The target is peptide deformylase from Carboxydothermus hydrogenoformans: MAVYKVVEIGDPILKEIAKPIKEITPNIIKLLENMADTMYAYNGVGLAAPQIGVSKRAIVVDVGEGLIELINPEIIEVSGEEKDIEGCLSVPGVQGEVVRAKKVTVKGLNRYGEEIVIPAEGLLARAFQHEIDHLNGILFVEKADNIVRKGR

The starting design was a 63-residue minibinder: QRLPRPRSAEEAVEILRRYGGPEGRAAAARYLADNSRRARRRLEHYAAIAFAKYNGRPEEIPF

Predicted complex (target, then binder):
Amino acid sequence: MAVYKVVEIGDPILKEIAKPIKEITPNIIKLLENMADTMYAYNGVGLAAPQIGVSKRAIVVDVGEGLIELINPEIIEVSGEEKDIEGCLSVPGVQGEVVRAKKVTVKGLNRYGEEIVIPAEGLLARAFQHEIDHLNGILFVEKADNIVRKGR
Amino acid sequence: QRLPRPRSAEEAVEILRRYGGPEGRAAAARYLADNSRRARRRLEHYAAIAFAKYNGRPEEIPF
């Protein structure tokens, strides 16, 4: 178990296109565990591997419905639109309104290498879209309106 | 009616019993059985989400 310092805006790793995971090794399993521990320690509902300094396509999400781990996640279906407030562990003290698809279907591998397909809506759909953007070097502030900096 | 922000693990357990759904209640039960740092982090995670959802405060949910 390890809690990592979350990488913040300005670090070039957050702008990289994360690389696909070709093999699920014990190190990848440990990566997923460290990502989850870090997410929970920071009270986040999601985390992408680049946010702990690993440029690989893995995400974890828990919006109050249990931990979801996805390797090489891909959005295969979208519908609807919804605007809501987002913040990010990698952009501390900043919030903004982001339009996302209201519903998405995400495909990826679990830690056992099995393909899983997850239909999602609402907060879960938003979390998936936010975390997958991190794998493509996209921060939410690039999509947000009405950006507000909280605290000093 | 607003849900008060939990100020202790005990208050977080009470929030989750009422508003945490199956996963929140499981996290509360796990914390009560095991006071580990991990169990407490899970407890606090679900309590924070329940608080934000119940009070209509999406700005309290970090991604």
């Amino acid at each position: 178990m390890a809690v990592y310092k979350v990488v913040e805006i300005g670090d070039p790793i957050l702008k990289e296109i994360a690389k696909p995971i070709k093999e699920i090794t014990p190190n990848i399993i440990k990566l997923l565990e460290n990502m989850a521990d870090t997410m929970y320690a920071y009270n986040g509902v999601g985390l992408a591997a680049p946010q702990i300094g690993v440029s690989k396509r893995a995400i974890v999400v828990d919006v109050g419905e249990g931990l979801i781990e996805l390797i090489n996640p891909e959005i295969i279906e979208v519908s609807g639109e919804e605007k809501d407030i987002e913040g990010c562990l990698s952009v501390p003290g900043v919030q903004g309104e982001v339009v996302r698809a209201k519903k998405v279907t995400v495909k990826g591998l679990n830690r056992y290498g099995e393909e899983i397909v997850i239909p999602a809506e609402g907060l879960l759909a938003r979390a998936f879209q936010h975390e997958i953007d991190h794998l493509n070097g996209i921060l939410f502030v690039e999509k947000a309106d009405n950006i507000v900096r909280k605290g000093r | 009616q607003r849900l008060p922000r939990p100020r202790s693990a005990e208050e977080a357990v009470e929030i989750l019993r009422r508003y945490g759904g199956p996963e929140g209640r499981a996290a509360a039960a796990r914390y009560l059985a095991d006071n580990s740092r991990r169990a407490r982090r899970r407890l606090e995670h679900y309590a924070a989400i329940a608080f934000a959802k119940y009070n209509g405060r999406p700005e309290e949910i970090p991604f």

The binder's third helix lay across target D37, Y40, V45 and the loop from D62 to G64. Its C-terminal tail formed backbone hydrogen bonds with target V45, G87 and L89, and ended with F63 in a pocket lined by target V45, E86, L123, R126, A127 and H130. All structures and binding effects here were computed, and none was tested experimentally.

## Mutant 1: position 46

Y to N at position 46 was predicted to be very harmful. The tyrosine had hydrogen-bonded to target D62 and rested against G64. Asparagine was probably too short to do both, although the mutant gave no reliable pose to inspect.

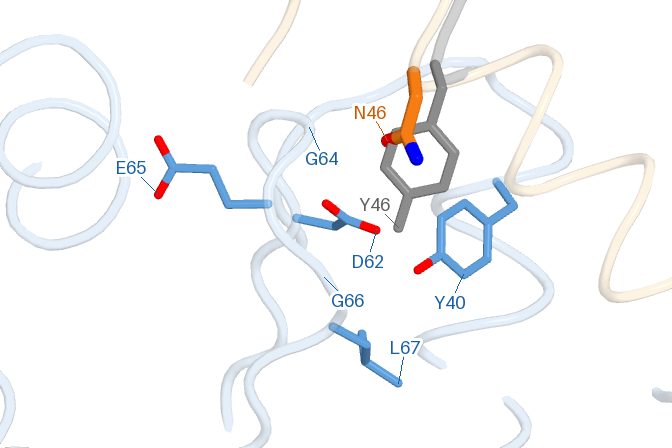
Y to N at position 46 near target D62 and G64, with the old side chain gray, the new one orange and target residues blue. In every panel, a dashed line is a polar contact in that particular model; only those that persist from model to model count as bonds in the text.

## Mutant 2: helix and terminus

R to Y at position 42, H to K at 45, Y to H at 46 and F to T at 63 were strongly disfavored by the calculation. The original residues had covered target Y40, D62 and the pocket. The binder could no longer be placed reliably, and no single edit could be blamed.

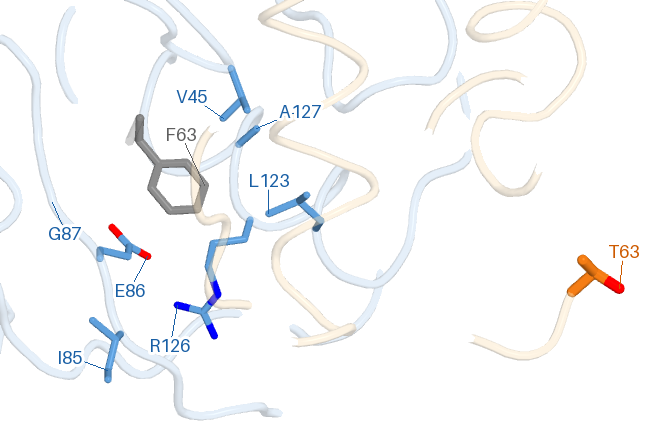
F to T at position 63, overlaid on the earlier pose, near target V45 and L123.

## Mutant 3: position 44

E to D at position 44 was predicted to be harmless, but was not kept. The glutamate had no stable partner and the aspartate only grazed target N43, as expected of a peripheral position.

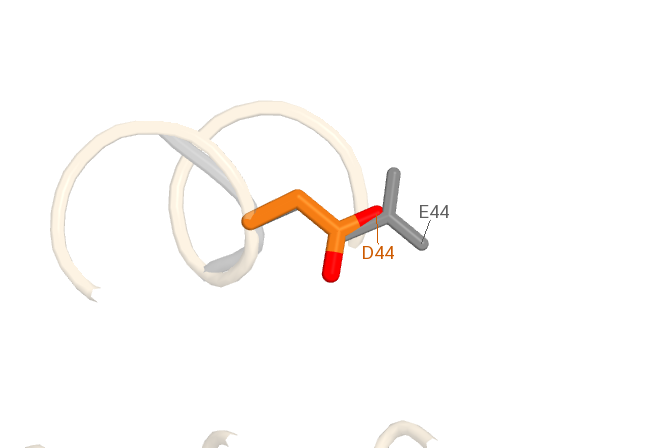
E to D at position 44, with no target residue close enough to draw.

## Mutant 4: position 62

P to T at position 62 was strongly favored and became the running best. Threonine kept the backbone hydrogen bond to target V45 but packed against C88 and L89 instead of G44. Removing the proline ring may have let the tail fit this loop better.

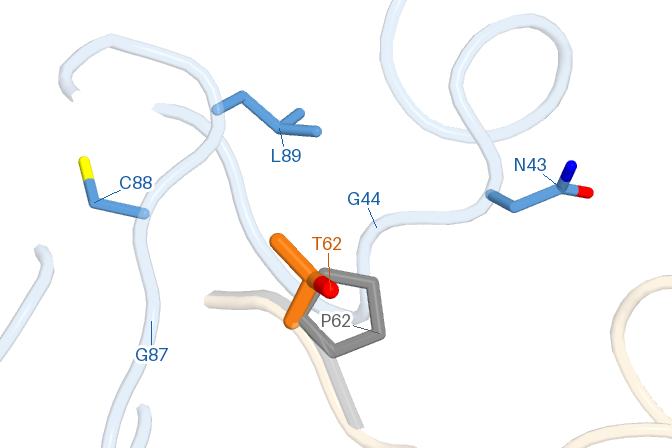
P to T at position 62 among target G44, C88 and L89.

## Mutant 5: helices and tail

E to R at position 23, R to A at 41, H to F at 45 and P to S at 58 were together predicted to be harmful. Serine gained hydrogen bonds to target D84 and I85, but the binder lost packing against target M1 and A41 and a hydrogen bond to the D62 backbone. Those losses may have outweighed the gains.

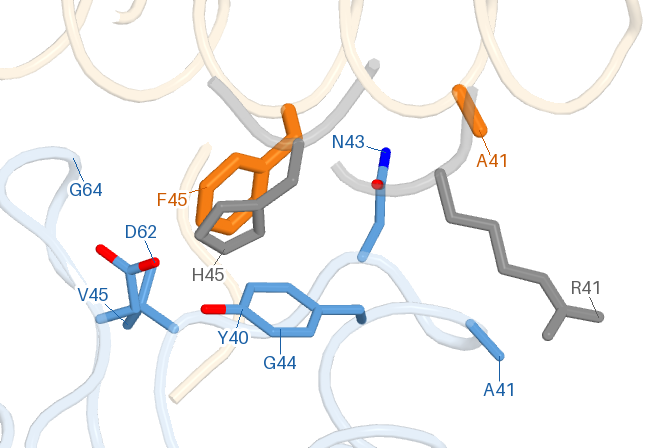
H to F at position 45 and R to A at 41 near target Y40, A41 and D62.

## Mutant 6: four charged residues

E to Q at position 23, R to K at 42, K to R at 53 and E to P at 59 were heavily disfavored. Binder R42 had formed a salt bridge with target D37, while binder K53 and E59 had hydrogen-bonded to target V63 and Q95, respectively. Without a trustworthy pose, the cause remained open.

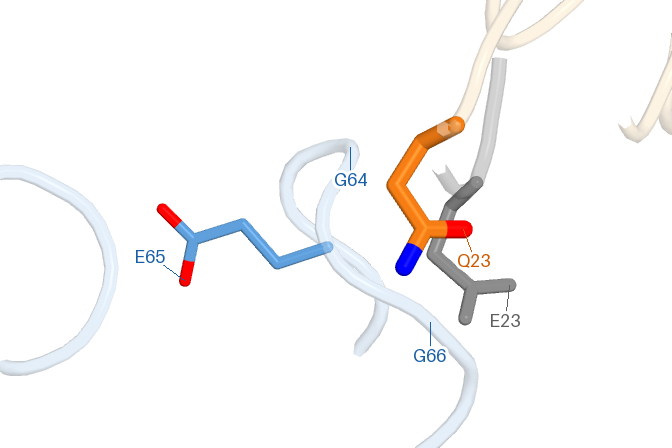
E to Q at position 23 beside target E65 and G66.

## Mutant 7: two helices

E to I at position 23, R to H at 38, R to Y at 41 and K to L at 53 were predicted to be neutral and were not kept. The salt bridge from position 38 to target D37 disappeared, as did the hydrogen bond to target V63. The new tyrosine spread over target M1, Y40 and A41, perhaps compensating.

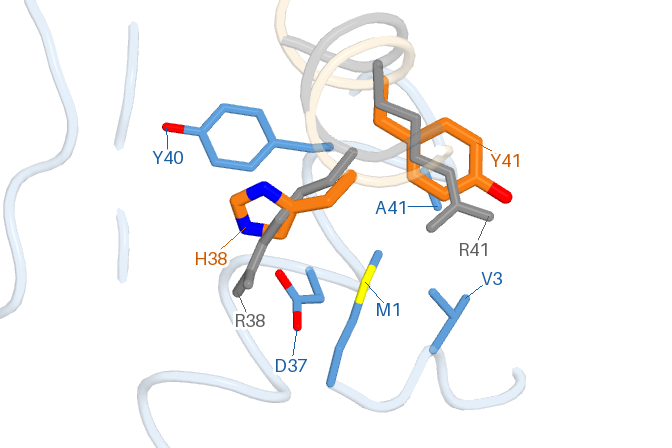
R to Y at position 41 and R to H at 38 near target M1, D37 and Y40.

## Mutant 8: four helical positions

E to I at position 23, R to K at 38, R to V at 42 and K to L at 53 were predicted to be very harmful. Two of these edits had been tolerated in mutant 7, which cast suspicion on positions 38 and 42. Lysine kept its salt bridge to target D37 whereas valine could not, making the loss of binder R42 the likelier cause.

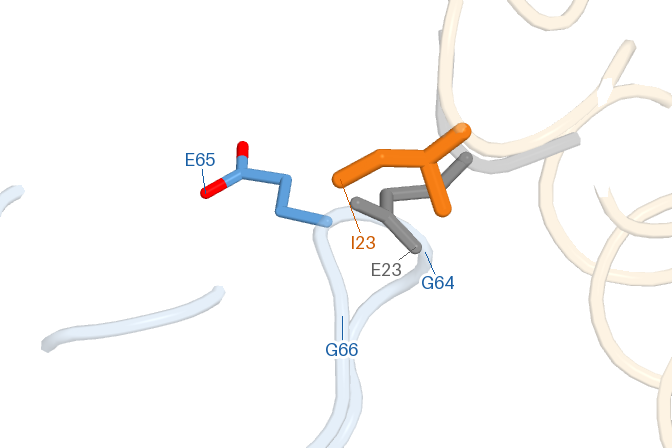
E to I at position 23 beside target G64, E65 and G66.

## Mutant 9: helix and tail tip

R to W at position 42, H to Q at 45, T to M at 62 and F to L at 63 were strongly disfavored. No dependable pose emerged. The edits removed both a charge facing target D37 and the ring filling the pocket, and either could have mattered.

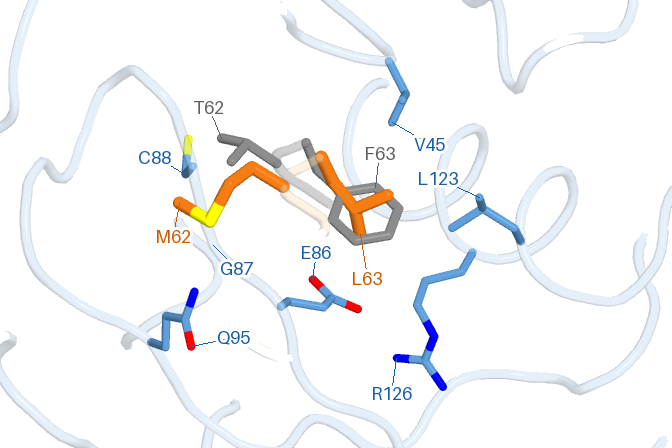
F to L at position 63 and T to M at 62 near target V45, C88 and L123.

## Mutant 10: positions 45, 49 and 59

H to F at position 45, I to L at 49 and E to D at 59 were predicted to be helpful, and all entered the running best. Phenylalanine gave up a hydrogen bond to the target D62 backbone but added N43 to its packing against Y40, V45 and D62. Leucine stayed on target V45 and V63, and aspartate kept the backbone bond to Q95. A nonpolar ring plausibly suited this partly hydrophobic patch, but it had also appeared in the disfavored mutant 5 and was never tested alone.

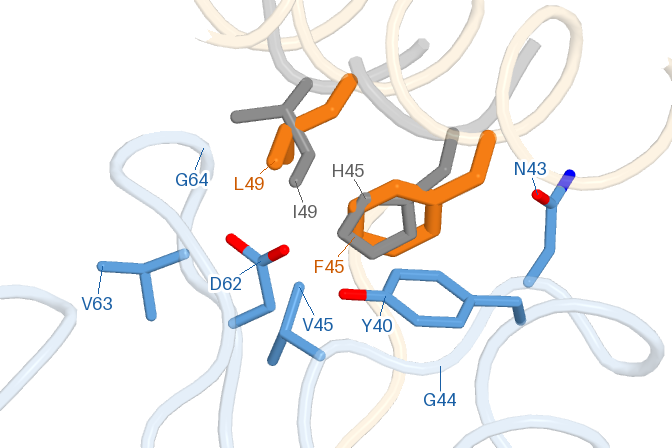
H to F at position 45 and I to L at 49 near target Y40, V45 and V63.

## Mutant 11: mid-helix and terminus

R to V at position 42, A to G at 48, L to P at 49 and F to Q at 63 were predicted to be severely harmful. The binder's placement became uncertain. Adjacent glycine and proline could have broken the helix where leucine had met target V45 and V63, and glutamine was probably a poor substitute for the ring in the pocket.

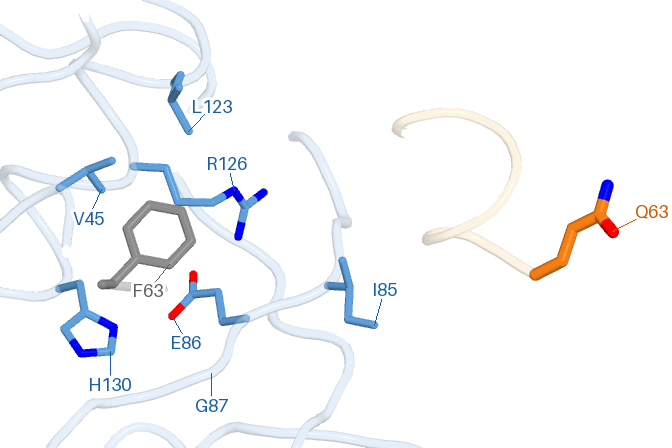
F to Q at position 63, overlaid on the earlier pose, near target L123 and H130.

## Mutant 12: third helix and position 63

R to H at position 38, R to K at 42, A to N at 48 and F to R at 63 were strongly disfavored. Both salt bridges to target D37 vanished, even though lysine kept a positive charge. The new arginine occupied the pocket but lost contact with target L123, and burying its charge may have been costly.

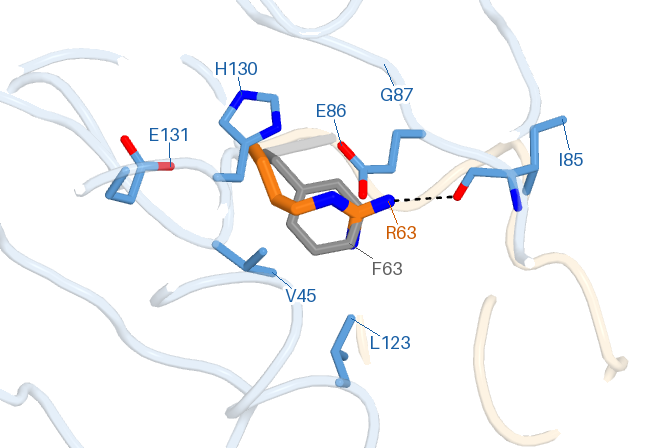
F to R at position 63 near target E86, H130 and E131.

## Mutant 13: larger aromatics

R to W at position 38, T to Y at 62 and F to W at 63 were predicted to be very harmful. Both tryptophans packed widely, yet target D37 traded binder R38 and R42 for R41 as its salt-bridge partner, and position 62 lost target C88. The added bulk may have shifted the binder's seating.

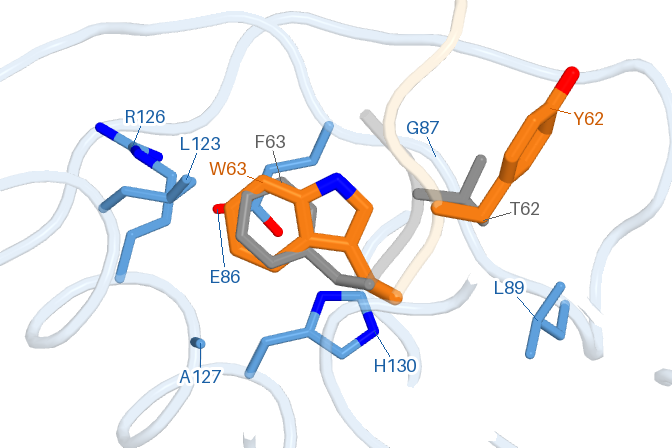
F to W at position 63 and T to Y at 62 near target L89, L123 and H130.

## Mutant 14: position 63

F to Y at position 63 was predicted to be harmless, and the running best stood. Tyrosine reproduced phenylalanine's contacts, suggesting that the pocket accepted the hydroxyl without rewarding it.

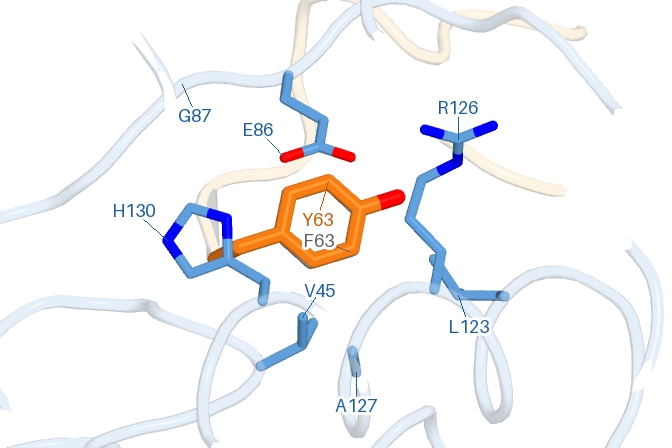
F to Y at position 63 among target V45, R126 and H130.

## Mutant 15: periphery and terminus

E to A at position 23, E to D at 44, P to R at 58 and F to Y at 63 were favored by the calculation, and all were carried forward. Arginine replaced proline's packing against target I85 with a salt bridge to D84, while alanine removed a negative charge beside target E65. The other two edits had each been neutral alone, so better charge matching was a plausible, though unisolated, explanation.

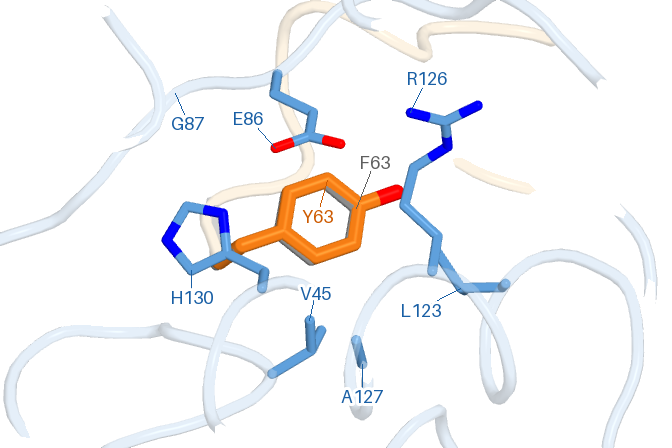
F to Y at position 63 near target E86, L123 and A127.

## Mutant 16: three helices and the tail

G to S at position 20, A to K at 23, R to N at 42 and D to I at 59 were heavily disfavored. Asparagine lost the salt bridge to target D37. Isoleucine lost the aspartate's backbone bonds to target Q95 and K150 and its salt bridge with K150. Lysine's added contact with target G66 apparently could not compensate.

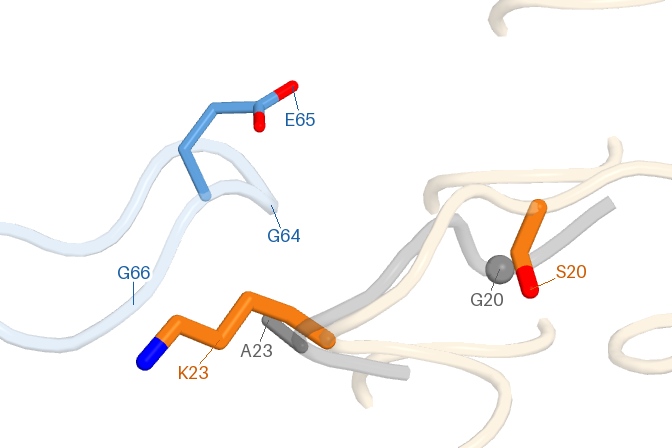
A to K at position 23 and G to S at 20 beside target G64, E65 and G66.

## What this target wants

The best design, strongly favored over the start, was mutant 15, which inherited the edits of mutants 4 and 10: QRLPRPRSAEEAVEILRRYGGPAGRAAAARYLADNSRRARRRLDFYAALAFAKYNGRRDEITY

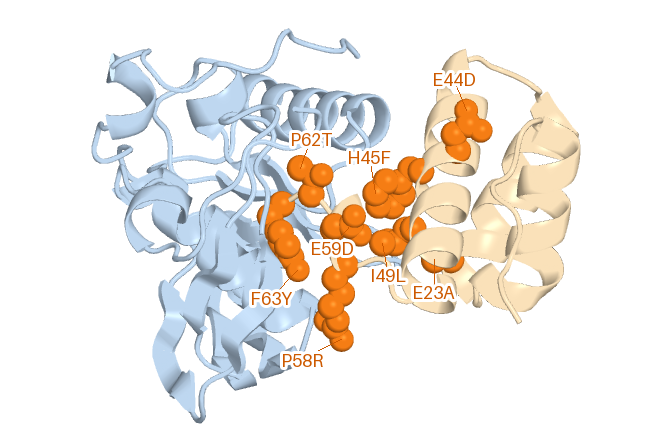
The final complex, with the target pale blue, the binder pale orange and side chains changed from the start as orange spheres.

In the binder's tail, the predictions favored F or Y at position 63 to fill the pocket, and T62, the clearest single gain, against target C88 and L89. Along the helix they favored Y46 bonded to target D62 and, as part of a combined edit, nonpolar F45 and L49 over target V45. Complementary charges surrounded this core: binder R38 and R42 faced target D37, binder R58 faced target D84, and binder D59 faced target K150.

The predictions argued against shortening binder Y46 to asparagine. Less directly, because the edits came in groups, they argued against proline within the third helix, bulky residues at position 62 and the other replacements tried at 63. Every mutant lacking binder R42 was also strongly disfavored, so that arginine appeared worth keeping, although it was never changed alone.